# Side-chain replacements in an antibody Fv modelled against a Leifsonia DUF2188 protein

The starting design is an antibody Fv that sits across a helix, the loop after it and the adjoining strands of its target, a DUF2188 domain-containing protein from Leifsonia.

Target sequence: MARLIYGKLVELTDQAVRYRFAENQDEQWDGTLVIPRADPEAWYVDGAEERSSSAAAIVAKARRAFDRTGEWPEGVAFQS

Starting design: VH: EVQLVESGGGLIQPGGSLRLSCAASGLTISDKMMSWVRQAPGKGLEWVSVIRGDGKTYYADSVKGRFTISRDNSKNTLYLQMNSLRAEDTAVYYCARMNGMFNSWGQGTLVTVSS VL: DIQMTQSPSSLSASVGDRVTITCQASQDISDDLNWYQQKPGKAPKLLIYDASFLQTGVPSRFSGSGSGTDFTFTISSLQPEDIATYYCQQLYQIELTFGQGTRLEIK

All structures and binding effects here are computed rather than measured, and may be mistaken. Numbering is sequential along each chain. Binder residues carry the prefix VH or VL, and unprefixed residues belong to the target.

VH covers the end of the helix and the loop. VH R52 hydrogen-bonds to the backbone of D67 and R68, VH G53 pairs backbone to backbone with T69, and VH K32, VH M33, VH R97 and VH N99 gather around E71. VL presents acids to the basic side of the helix, with salt bridges from VL D31 and VL D50 to K61, and from VL D32 to R64 and R68. VL Y49 and VL F53 rest on the strand surface around A77.

## 1. VL positions 32 and 91

The first round replaces D with K at position 32 and L with S at position 91, both in VL. For this binder, predicted association with the target is strongly disfavored relative to the starting design.

VL D32 pairs with R64 and R68, and the backbone of VL L91 hydrogen-bonds to R68. The variant cannot be placed reliably on the target. Repulsion between the lysine and the arginines is a likely cause, although the replacements are not separated. The start remains the working design.

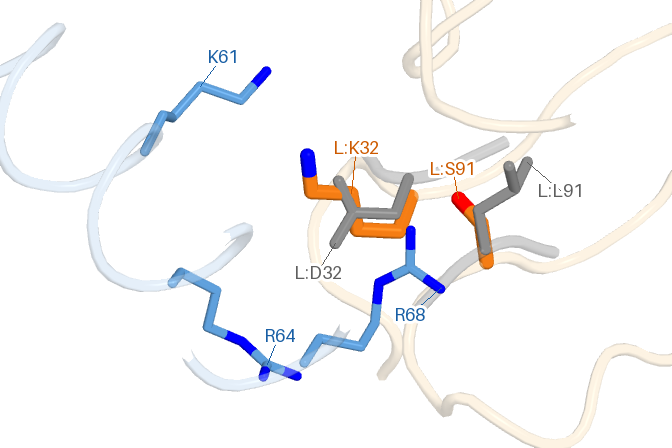
VL D to K at position 32 and L to S at position 91, with old side chains gray, new ones orange and target K61, R64 and R68 blue. Dashes in these pictures mark polar contacts in a single prediction; the description keeps to bonds found in a majority of the models.

## 2. VH positions 97 and 102

Changing VH from R to N at position 97 and F to L at position 102 seems to do nothing to predicted binding.

The salt bridge from VH R97 to E71 dwindles to a marginal contact, while VH L102 lies against E74 as the phenylalanine does. VH N99 gains packing with E71, and VL D50 a hydrogen bond to the A77 backbone. The bridge may be dispensable, or its loss may be offset. Neither replacement is kept.

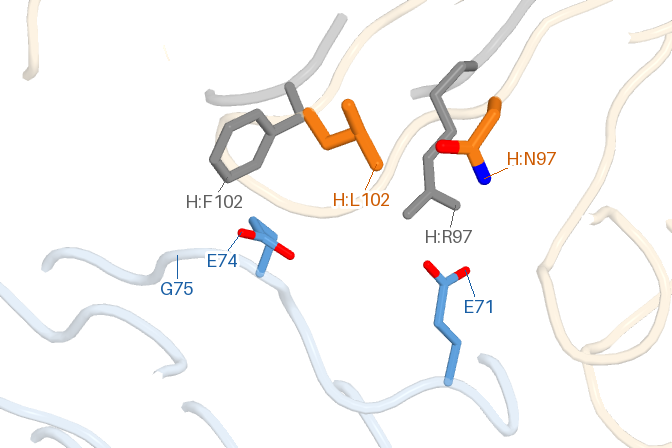
VH R to N at position 97 and F to L at position 102, with target E71, E74 and G75.

## 3. VH position 102 and VL position 53

With VH F to D at position 102 and VL F to I at position 53 set against the working design, the predicted binding advantage goes to the variant.

VH D102 still rests on E74. VL F53 covers L4, A77, F78 and Q79, whereas VL I53 covers L4, Y6 and A77. VH M101 loses contact with Y6, and VL Y49 its hydrogen bond to Q25. A compact, branched hydrophobe may fit the strands better, but the contacts do not clearly explain the gain or assign it to either replacement. Both enter the working design.

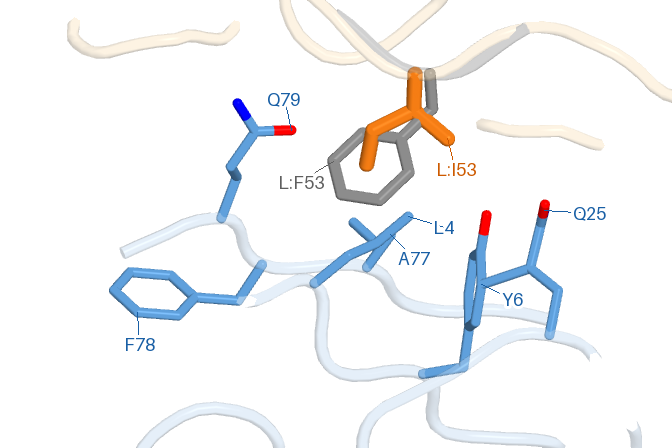
VL F to I at position 53, with target L4, Y6, Q25, A77, F78 and Q79.

## 4. VH position 32 and VL position 96

The pairing of VH K to H at position 32 with VL L to Y at position 96 is a predicted loser for binding.

VH H32 keeps the lysine's packing against E71 and adds a hydrogen bond to it. VL Y96 reaches R68, where the leucine has no steady contact. However, VH N99 gives up its own hydrogen bond to E71, so the new interactions may partly displace existing ones. The working design is retained.

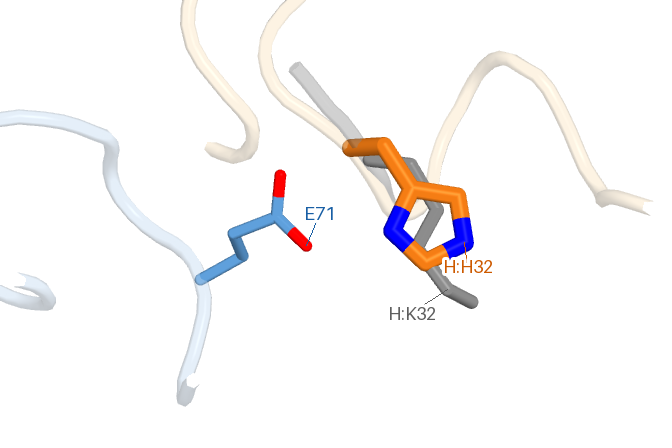
VH K to H at position 32, beside target E71.

## 5. VH position 33

For the binder carrying VH M to T at position 33, modelled association is disfavored relative to the working design.

Both residues hydrogen-bond to E71 through their backbone. Threonine trades the methionine's packing against T69 for further hydrogen bonds to E71 and the T69 backbone, and VH K32 loses contact with E71. Nonpolar cover over T69 appears to be worth more than these polar contacts, which must compete with water. Methionine stays.

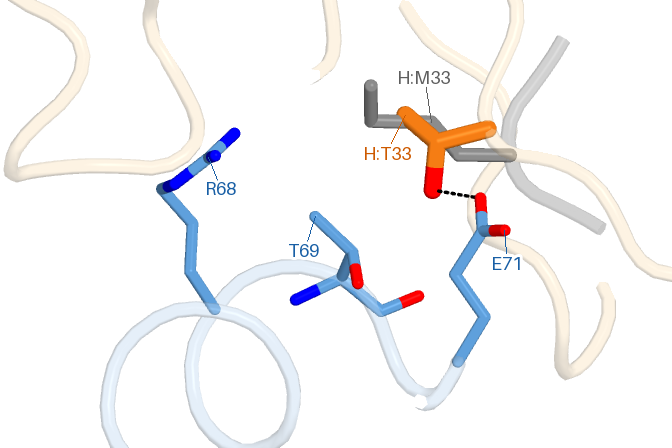
VH M to T at position 33, with target R68, T69 and E71.

## 6. VH positions 52 and 102

Changing VH from R to G at position 52 and D to Y at position 102 seems to hurt predicted binding.

VH R52 lies against T69 and hydrogen-bonds to the backbone of D67 and R68, whereas glycine only grazes T69. VH Y102 maintains contact with E74. Arginine suits the exposed carbonyls at the end of a helix, so its removal is the likelier cause, though the tyrosine may contribute. Neither is adopted.

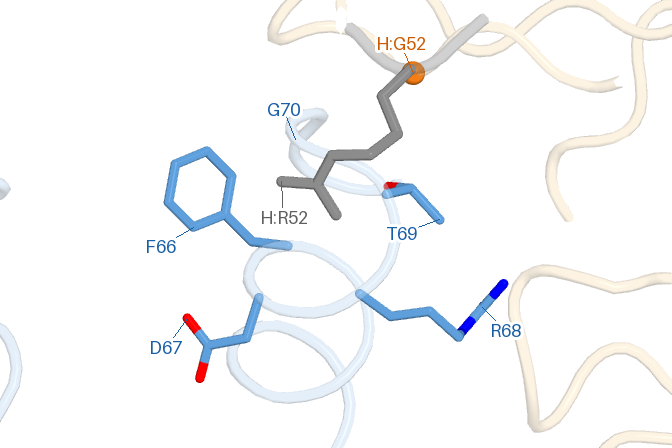
VH R to G at position 52, with target F66 through G70.

## 7. VH positions 33 and 53

VH M to F at position 33 plus G to A at position 53, compared with the working design, gives a tie in predicted binding.

VH F33 reproduces the methionine's packing with T69 and backbone bond to E71. VH A53 preserves the backbone pairing with T69 and also touches G70. Elsewhere contacts are both gained and lost, but the main interactions at these positions survive, which may explain the tie. The working design is unchanged.

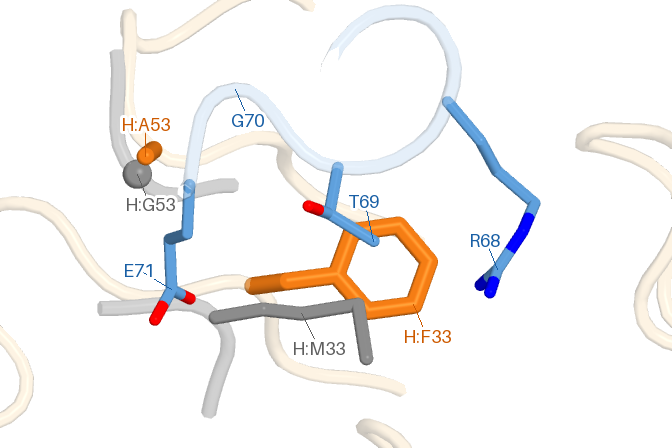
VH M to F at position 33 and G to A at position 53, with target R68 through E71.

## 8. VL position 53

VL I to D at position 53 is a predicted loser for binding, by a wide margin.

Isoleucine spans L4, Y6 and A77, while aspartate touches only A77. The shorter side chain leaves a largely nonpolar patch less covered, and probably pays to shed water from a charge that has no partner. As a lone replacement, it shows how sensitive this position is. Isoleucine stays.

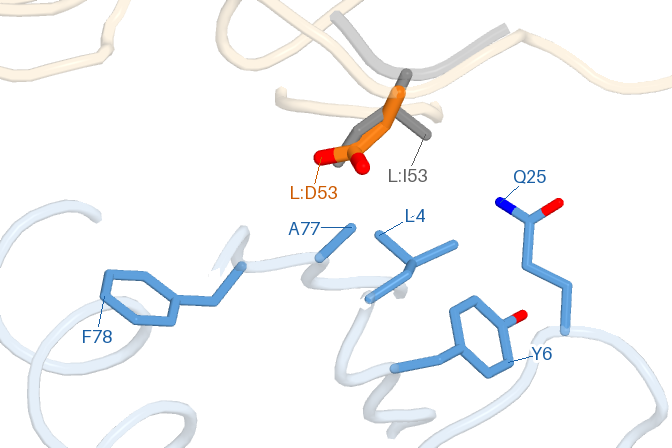
VL I to D at position 53, with target L4, Y6, Q25, A77 and F78.

## 9. VH position 32 and VL position 31

With VH K to N at position 32 and VL D to M at position 31, computed association is disfavored relative to the working design.

VH N32 still packs against E71, but VL M31 makes no steady contact where the aspartate forms a salt bridge with K61. Losing that charge pair plausibly outweighs the gains elsewhere, which include a bridge from VH R97 to E74, although the asparagine's share is unknown. Both replacements are dropped.

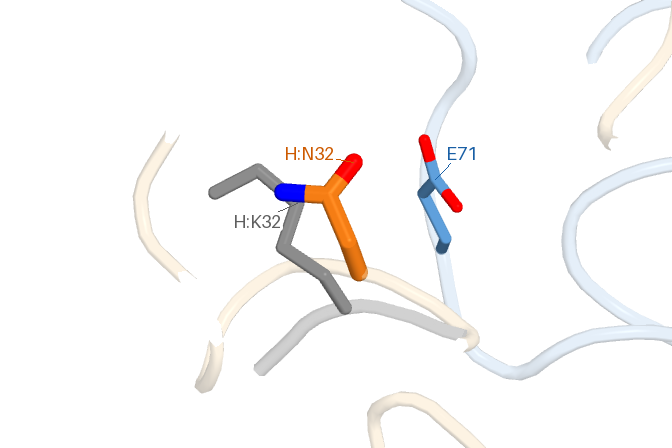
VH K to N at position 32, beside target E71.

## 10. VL position 32

The VL change of D to E at position 32 seems to help predicted binding.

In the working design, VL D32 bridges only to R64. Glutamate bridges to R64 and R68 and also packs along R64. Its extra methylene apparently gives the same charge a better reach. Farther away, VH M101 gains contact with V76, and VL I53 with F78 and Q79. VL E32 is carried forward.

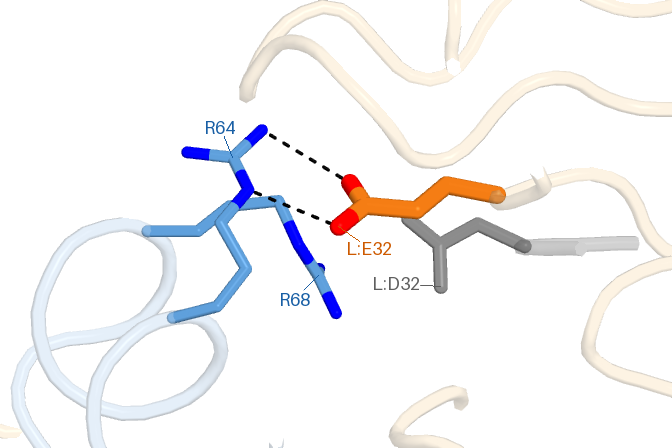
VL D to E at position 32, with target R64 and R68.

## 11. VH position 54

Between VH D to L at position 54 and the working design, the predicted binding advantage lies with the working design.

Aspartate only brushes G70, and leucine packs against it, so the contacts alone do not explain the decline. A loop glycine may offer too little surface to bury a leucine. Aspartate is retained.

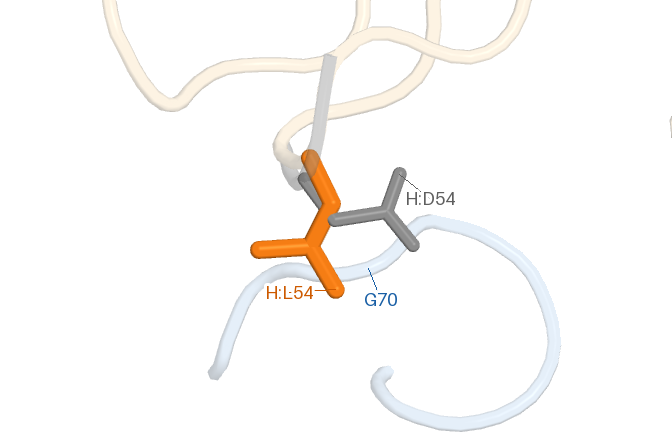
VH D to L at position 54, beside target G70.

## 12. VL positions 49 and 53

In VL, Y to L at position 49 together with I to T at position 53 rates as a loser for predicted binding.

VL L49 loses the tyrosine's contact with A77. VL T53 keeps A77 and Q79 but gives up L4 and F78. Both replacements thin the cover over the strands, a plausible cause in line with round 8, and neither is kept.

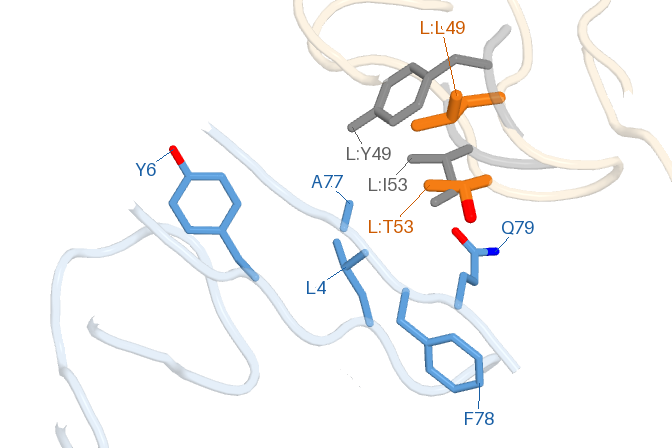
VL Y to L at position 49 and I to T at position 53, with target L4, Y6, A77, F78 and Q79.

## 13. VH position 53

For the binder carrying VH G to S at position 53, association is predicted to be less favorable than for the working design.

Serine retains the backbone pairing with T69, adds hydrogen bonds to the backbone of T69 and G70, and packs against G70. These gains do not account for the result. Burying a hydroxyl or straining the binder's loop may cost more than the bonds return. Glycine stays.

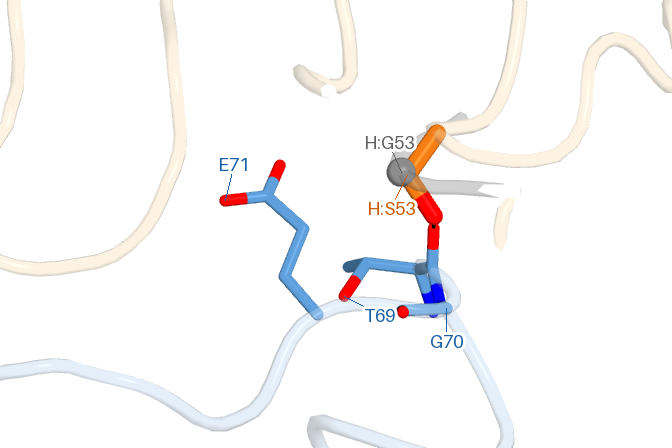
VH G to S at position 53, with target T69, G70 and E71.

## 14. VH position 32 and VL position 32

Combining VH K to L at position 32 with VL E to R at position 32 seems to hurt predicted binding severely.

In the working design, VH K32 rests on E71 and VL E32 pairs with R64 and R68. No dependable bound arrangement emerges for the variant. As in round 1, a positive charge facing the target's arginines is the probable cause, though it again comes with another replacement. The variant is discarded.

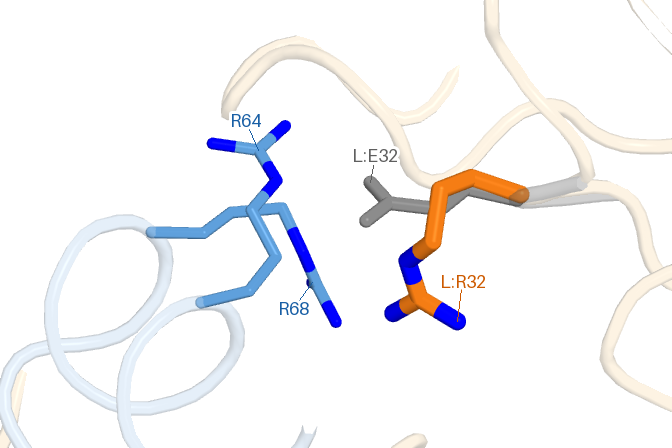
VL E to R at position 32, laid onto the earlier design's pose, with target R64 and R68.

## 15. VH position 52 and VL position 52

When VH R to N at position 52 and VL S to N at position 52 are weighed against the working design, the working design has the predicted binding advantage.

VH N52 still touches T69 but loses the arginine's hydrogen bonds to the D67 and R68 backbone. VL N52, like the serine, hardly reaches Q79. Together with round 6, this suggests that the helix end favors arginine's length and charge. Neither replacement is adopted.

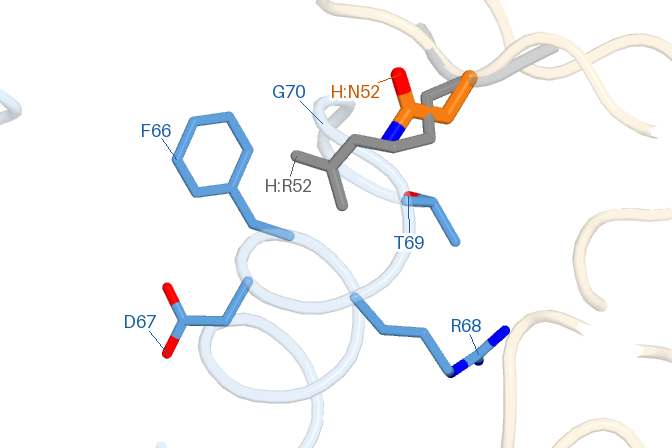
VH R to N at position 52, with target F66 through G70.

## 16. VH position 33 and VL position 32

VH M to R at position 33 with VL E to G at position 32 is a heavy loser for predicted binding.

VH R33 keeps the methionine's contacts with T69 and E71. VL G32 loses the salt bridges to R64 and R68 and only skims R64. The contacts point to the missing acid, although a cost from the new arginine cannot be excluded. The working design stands.

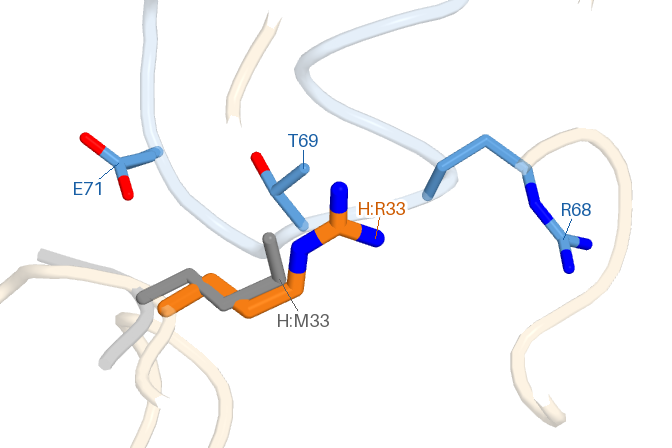
VH M to R at position 33, with target R68, T69 and E71.

## 17. VL positions 94 and 96

For the binder carrying VL I to Q at position 94 and L to V at position 96, predicted association is favored over the working design.

VL I94 makes only glancing contact with R68, whereas glutamine hydrogen-bonds to its backbone. Neither leucine nor valine at VL position 96 steadily touches the target. An amide meeting the helix end is a reasonable explanation, but valine could act indirectly. Both are carried forward.

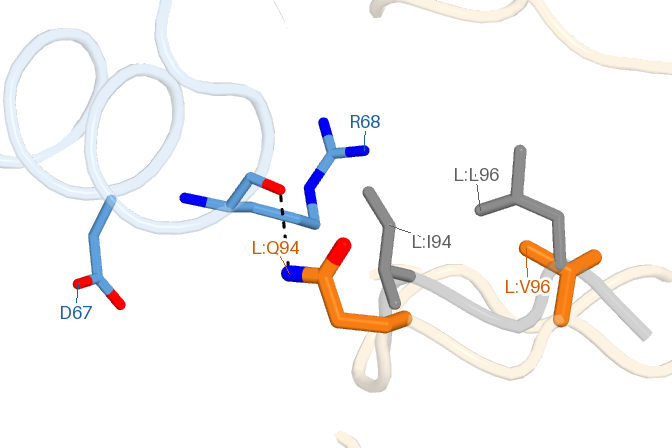
VL I to Q at position 94 and L to V at position 96, with target D67 and R68.

## 18. VH position 53

The VH change of G to P at position 53 seems to hurt modelled binding.

Proline packs against G70 but loses the backbone hydrogen bond to T69, as might be expected of a rigid residue with no amide hydrogen. VH M101 also loses contact with V76, and gains at VH N99 and VH D102 apparently do not compensate. Glycine is retained.

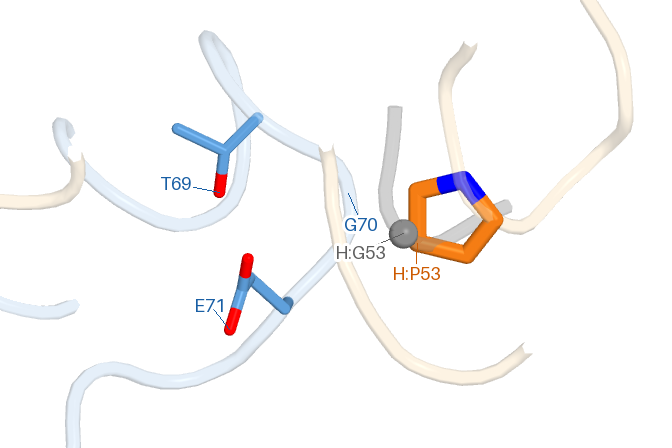
VH G to P at position 53, with target T69, G70 and E71.

## The resulting design

The best design is the one from round 17. It carries VH F to D at position 102 and, in VL, D to E at position 32, F to I at position 53, I to Q at position 94 and L to V at position 96. It is predicted to bind far better than the start, and its interface is modelled with confidence.

Final design: VH: EVQLVESGGGLIQPGGSLRLSCAASGLTISDKMMSWVRQAPGKGLEWVSVIRGDGKTYYADSVKGRFTISRDNSKNTLYLQMNSLRAEDTAVYYCARMNGMDNSWGQGTLVTVSS VL: DIQMTQSPSSLSASVGDRVTITCQASQDISDELNWYQQKPGKAPKLLIYDASILQTGVPSRFSGSGSGTDFTFTISSLQPEDIATYYCQQLYQQEVTFGQGTRLEIK

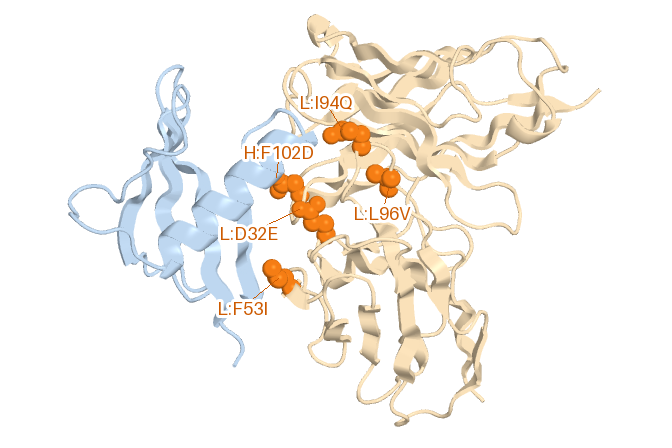
The whole final complex, with the target pale blue, the binder pale orange and side chains that differ from the start as orange spheres.

## What the target favors

Along the helix, the predictions favor acids: VL D31 and VL D50 opposite K61, and glutamate over aspartate at VL position 32. In the final model, VL E32 packs against and bridges to R64, while R68 is held by hydrogen bonds from VL Q94 and the backbone of VL L91. On the strands around A77 they favor hydrophobic cover, supplied by VL I53 and VL Y49, with VH M101 nearby on G75 and V76.

At the helix end and loop, they favor long hydrogen-bond donors that reach the target's backbone, as VH R52 and VL Q94 do, along with a large nonpolar residue at VH position 33 and glycine, or possibly alanine, at VH position 53. The salt bridge from VH R97 to E71 appears more negotiable, and no preference is isolated at VH position 102 or VL position 96.

The predictions argue against a basic residue or glycine at VL position 32, an acidic or small polar residue at VL position 53, and shorter side chains at VH position 52. They also disfavor threonine at VH position 33, serine or proline at VH position 53 and leucine at VH position 54. Each of those last replacements makes a new contact around T69 to E71, yet the predictions favor preserving the existing fit there.